The binder covered a surface of large ribosomal subunit protein uL5 from Dictyoglomus turgidum where strands and loops form a hydrophobic patch, bordered by basic side chains and exposed backbone. All structures here were modelled, and each effect reflects a computed assessment of the interface rather than a measurement.

Target sequence: MEVLREKYIKEVVPAMMRKFGYKNPMAVPKIEKIVVNIGVSEAVQNPGAIEAAARDLAIITGQKPIVRKARKSIANFHLRKGMPIGLKVTLRGERMYAFLYKLINLALPRVRDFSGVSPNSFDGRGNYSLGLKEQLVFPEIEYDKIDRIRGMDITIVTTAKTDEEAKELLALLGMPFKK

Starting minibinder, 69 residues: EKENYEEILKDFDEEDLQTLFNFVYQLIMENPELFKDLRKQMRERGYYKMSLEEKKAFLIEVMKAYEKQ

Modelled complex:
Amino acid sequence: MEVLREKYIKEVVPAMMRKFGYKNPMAVPKIEKIVVNIGVSEAVQNPGAIEAAARDLAIITGQKPIVRKARKSIANFHLRKGMPIGLKVTLRGERMYAFLYKLINLALPRVRDFSGVSPNSFDGRGNYSLGLKEQLVFPEIEYDKIDRIRGMDITIVTTAKTDEEAKELLALLGMPFKK
Amino acid sequence: EKENYEEILKDFDEEDLQTLFNFVYQLIMENPELFKDLRKQMRERGYYKMSLEEKKAFLIEVMKAYEKQ
């Protein structure tokens, strides 16, 4: 069992029940999934960039990403419909908790000038969004072996009904919110 | 002829908007001189702070900026 999954069951659930007054543990909010997205702007000129980015994301998450394609041709961006332009991975269960642990404890401390994540990046429905500028913050990624520095968009989807509940859930799991 | 950028994005679901946003965001970050004002605004707002509607508005703004070139 992953460290954060065990922490959720043994520590977070009781603490959430004390704070919000849930009548049973099954009512306590949980993390449903984590979705990671990467945009690959150079794919217009270099189709191999998709494969390189996919390799990096698979190393980081332990799961093969899905290639996302352009919905429409958009001349402004030199896009043709069906062109591969991004990558997505959806993490659930044990892999989700393993990724969350790595994000909180290994990646975020390596962000340049890190002073905490924003407490205001909730969507009003208990979901949290976080952007990373460089995949290099993850320890599995070696500078000499990547083709390019790429950022990613990380969305933590929870079953919480309010942002207050979602924030406390993530804080108890160790999310380093900025004051 | 006048571009209708809202019509271009009309049929995009949340995943398609997210996919396009991530591509465009990376494109802007790789071309720092082309979108100096947009890059500054993005640093101040934070890439990770944008709602889906804000991402859509951002995409429209970028498409308009490309048109002026």

The binder's second helix supplied much of the starting interface. Its F23 lay against target V40, S41, V44, L79 and I85, while its E15 and D16 paired with the basic group of target R68, R71 and K88.

Trial 1 made N22Q and Q26N in helix 2, and predicted affinity fell. Binder Q22 still touched target N37, and N26 traded packing against target S41 for a hydrogen bond to the G39 backbone. Nearby, binder Q18 lost its contacts with target N37 and D153, which may have contributed.

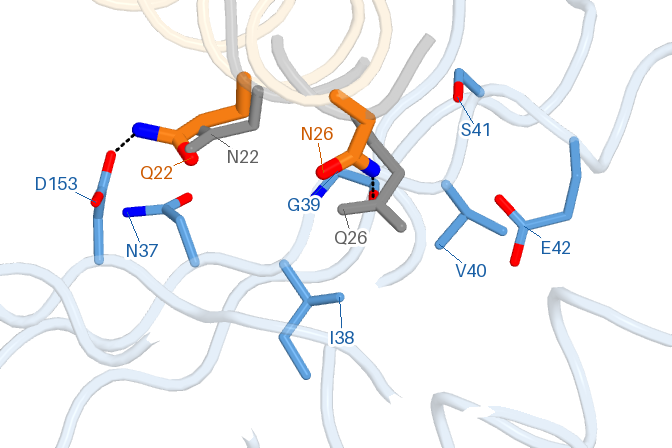
N22Q and Q26N near target N37, G39, S41 and D153, with old side chains gray, new ones orange and target residues blue. Throughout, dashed lines are the polar contacts of just the one model drawn; only those that persist from model to model count as bonds in the text.

In trial 2, the loop changes Y48L and K49M left predicted affinity about level. The tyrosine had rested on target L130 and G131, whereas leucine only grazed S121 and S129, and binder position 49 stayed peripheral. Binder K55 lost its salt bridge to target D153, while binder Q26 gained contact with target G39. The starting sequence remained the working design.

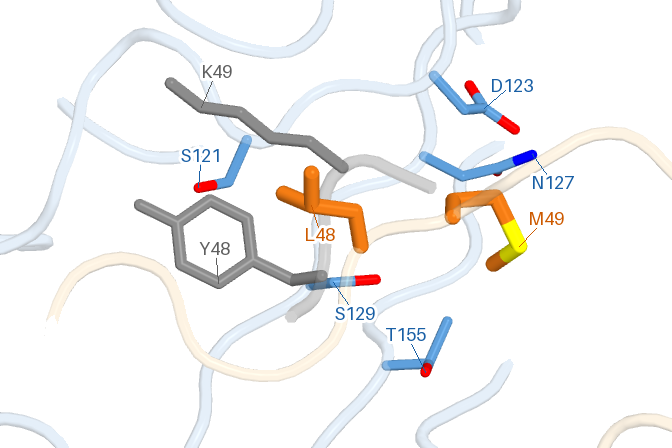
Y48L and K49M near target S121, D123 and S129, with the old binder laid onto the new pose.

Trial 3 combined T19F in helix 2 with E67Q near the C terminus and gave a poorer predicted binder. Threonine had hydrogen-bonded to target R68 and touched I85. Phenylalanine gave these up while reaching target N37, G86, L87 and K88, and binder Q67 settled against target N76. Broader contact apparently did not replace the small polar residue's fit, although the changes were not separated.

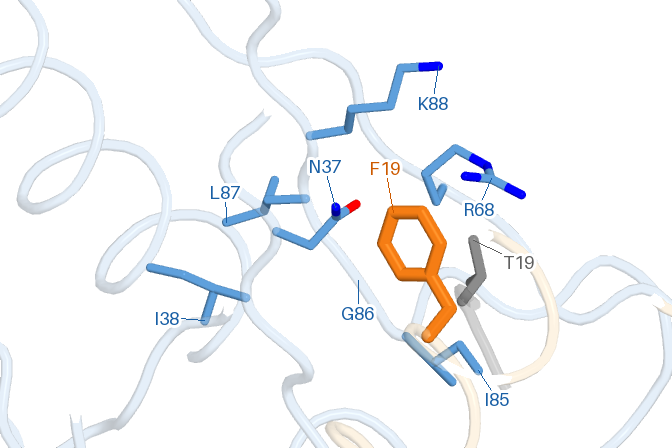
T19F among target N37, R68, I85 and K88.

With D16E in helix 2 and K49H in the loop, trial 4 was expected to reduce affinity. The longer acid kept the salt bridge to target R71 but lost that to R68, and the histidine leaned on target S118. These contacts did not establish which change was responsible.

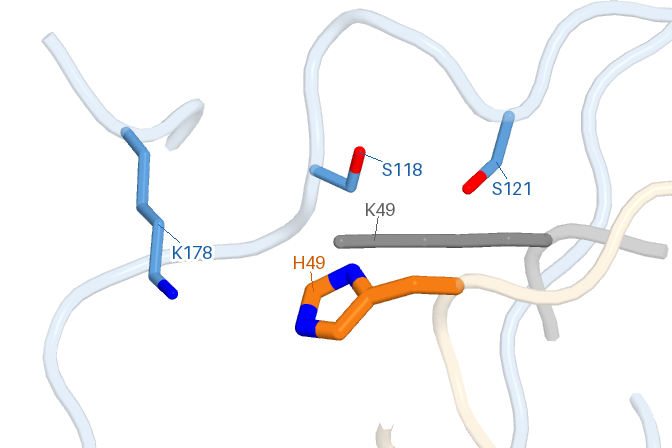
K49H beside target S118, S121 and K178.

Trial 5 introduced L20M and E30H in helix 2, and predicted affinity dropped. Methionine retained leucine's contacts with target I74 and F77 and added L79 and I85. Histidine replaced a salt bridge to target R148 with a hydrogen bond and no longer bonded to S41. Losing the charge pair may have outweighed the added packing.

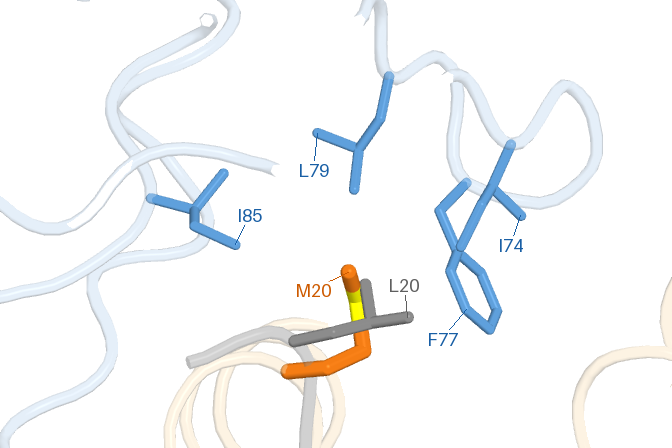
L20M against target I74, F77, L79 and I85.

The loop changes F12V and E67N made trial 6 a poorer predicted binder. Binder F12 had lain along target R71 and K72, whose long aliphatic stems can support an aromatic ring. Valine may have been too short to do so, but the variant could not be placed reliably on the target.

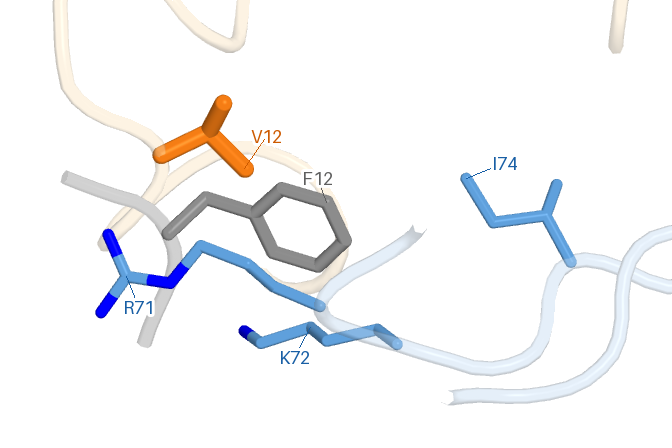
F12V near target R71, K72 and I74.

Trial 7 paired the loop change D11E with T19H, and predicted affinity fell. Binder D11 had formed a backbone hydrogen bond with target R71 and a salt bridge with K72, while binder T19 had engaged target R68 and I85. The new pose was too uncertain to show which interactions survived.

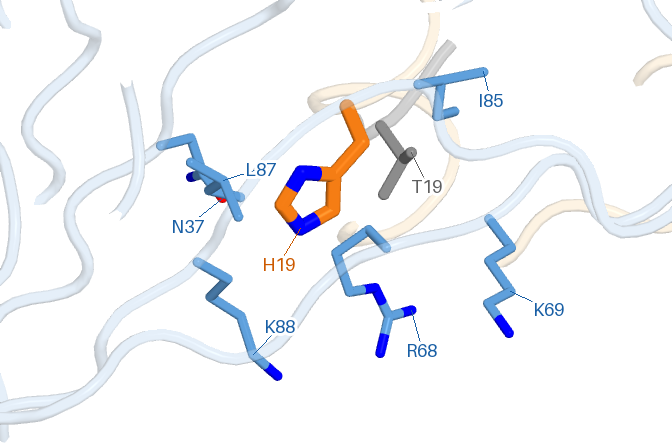
T19H near target N37, R68, I85 and K88.

Trial 8, Q26S in helix 2 with R39K in helix 3, was expected to enhance affinity. Glutamine had simply rested against target S41, whereas serine hydrogen-bonded to the backbone of G39 and S41 and to the S41 side chain. Binder position 39 made no lasting contact in either form, so the close fit of a short hydroxyl side chain was the likelier cause. At target D153, binder Y47 gained a hydrogen bond and binder K55 lost its salt bridge. Both changes entered the working design.

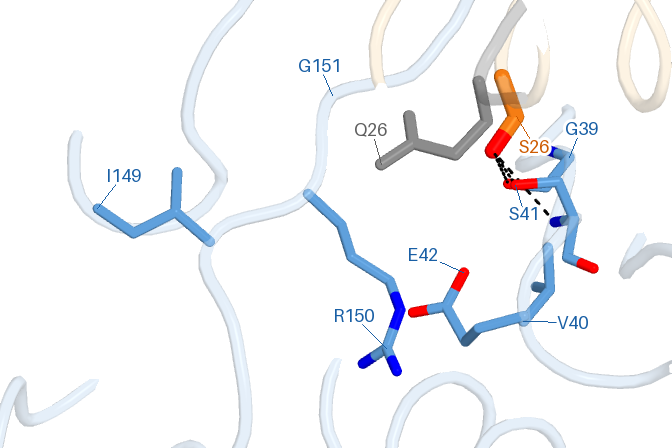
Q26S beside target G39, V40 and S41.

In trial 9, Q18N and F23R in helix 2 produced a far poorer predicted binder. Binder Q18 had only brushed the target, but F23 had nestled among target V40, S41, V44, F77, L79 and I85. Putting a charge into that largely nonpolar site probably explained the loss, though no dependable pose emerged to support this.

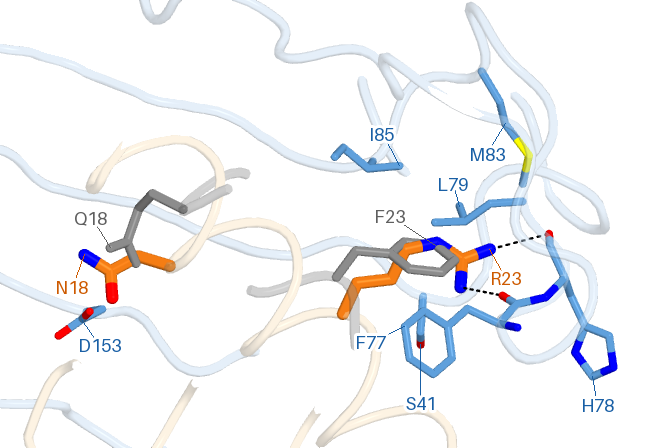
F23R and Q18N with target S41, F77, L79, I85 and D153.

Trial 10 tested E30D with the loop change Y47K, and predicted affinity held roughly steady. Aspartate preserved the salt bridge to target R148 and hydrogen-bonded to S41, while lysine replaced tyrosine's hydrogen bond to target D153 with a salt bridge. Retaining those partners may explain the similar result. Neither change was kept.

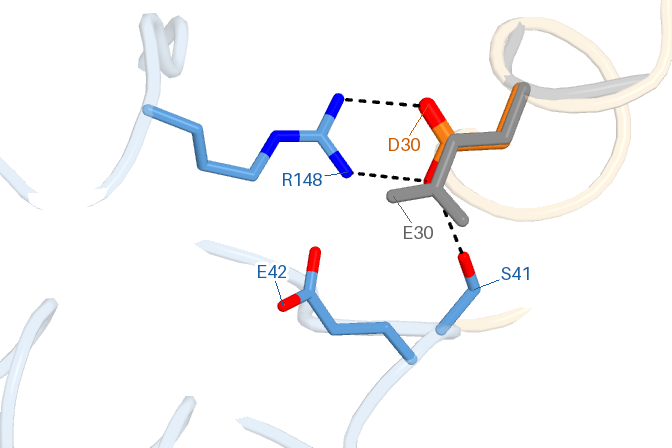
E30D near target S41, E42 and R148.

M63Q in helix 4 and E67D, in trial 11, gave a comparable predicted binder and were not retained. Glutamine kept methionine's contact with target F77 and its backbone hydrogen bond with N76, but no longer packed against N76. Binder D67 gained a hydrogen bond to that asparagine, perhaps compensating.

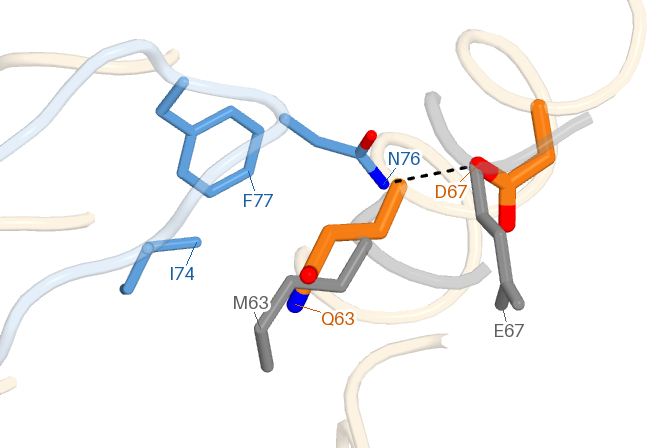
M63Q and E67D beside target I74, N76 and F77.

Trial 12 combined D16Q with Y66N in helix 4, leaving predicted affinity essentially unchanged. Binder Q16 gave up the salt bridges to target R68 and R71 but hydrogen-bonded to R71. Binder N66 exchanged aromatic packing on target N76 and F77 for hydrogen bonding to N76, and binder E3 reached the target backbone at A75 and N76. Gains and losses may have balanced, and the working design stayed as it was.

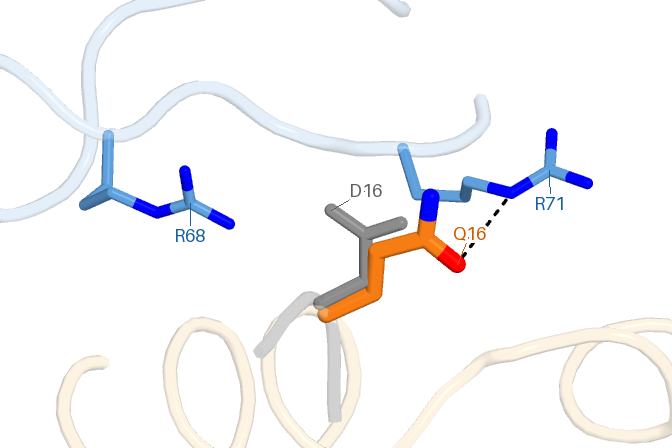
D16Q facing target R68 and R71.

In trial 13, S26N and Y48T were expected to reduce affinity. Asparagine still bonded to the target G39 backbone but lost serine's interactions with S41, while binder T48 lay against target S129. Binder N22 also lost a hydrogen bond to target D153. Together with trial 1, this suggested that asparagine suited position 26 poorly, although it was never tested alone.

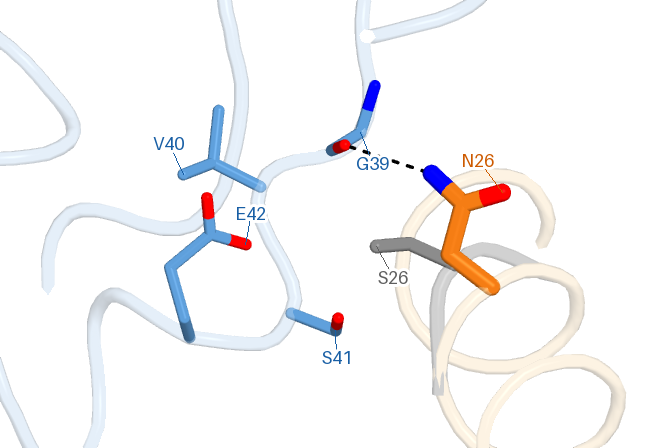
S26N beside target G39, V40 and S41.

Trial 14 made V24I and L27E in helix 2, and predicted affinity rose sharply. Isoleucine sat against target F77 as valine had, and glutamate kept leucine's contact with target S41 but not with F77. Elsewhere, binder E3 gained contacts with target I74 and A75, while binder I8 and D11 lost backbone hydrogen bonds and L20 left target F77. The contacts did not readily explain so large a gain, and neither change could be credited alone. Both joined the working design.

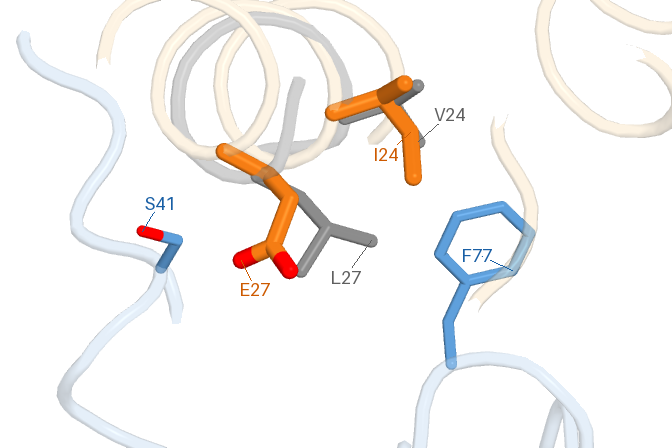
V24I and L27E near target S41 and F77.

T19W and E30D made trial 15 a much poorer predicted binder. Tryptophan spread over target A70, R71, L79 and I85 without threonine's hydrogen bond to R68, and binder I8, F12 and D16 each lost contact with a target neighbour. Binder D30 kept the salt bridge to target R148 and had been tolerated in trial 10, so crowding by the indole was the more plausible cause.

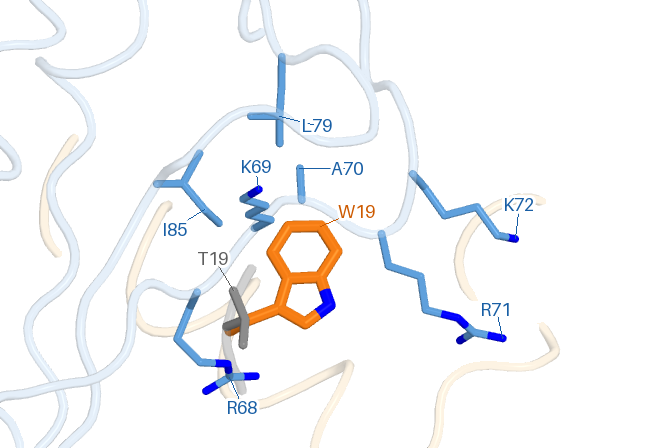
T19W among target R68, A70, R71, L79 and I85.

The best design overall came from trial 14 and carried V24I, Q26S, L27E and R39K. It was a far better predicted binder than the start, with a confidently modelled interface.

Final sequence: EKENYEEILKDFDEEDLQTLFNFIYSEIMENPELFKDLKKQMRERGYYKMSLEEKKAFLIEVMKAYEKQ

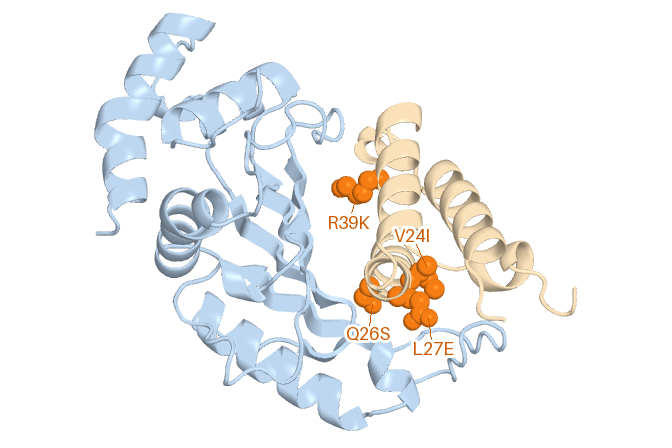
The final complex, with the target pale blue, the binder pale orange and side chains that differ from the start as orange spheres.

The predictions favored an interface carried by binder helix 2, with aromatic F23 in the target's hydrophobic patch and aliphatic L20 and I24 against target I74 and F77. I24 and E27 were favored as a pair. Small hydroxyl residues suited binder position 19, beside target R68 and I85, and position 26, against the target G39 and S41 backbone. An acid at binder position 30 matched target R148, and binder E15, D16 and F12 covered the basic edge, although the charge at 16 appeared replaceable. Binder positions 47, 63 and 66 accepted polar replacements. With the caveat that all changes came in pairs, the predictions argued against rings at binder position 19, a charge at 23, asparagine at 26, histidine at 30 and a small side chain at 12.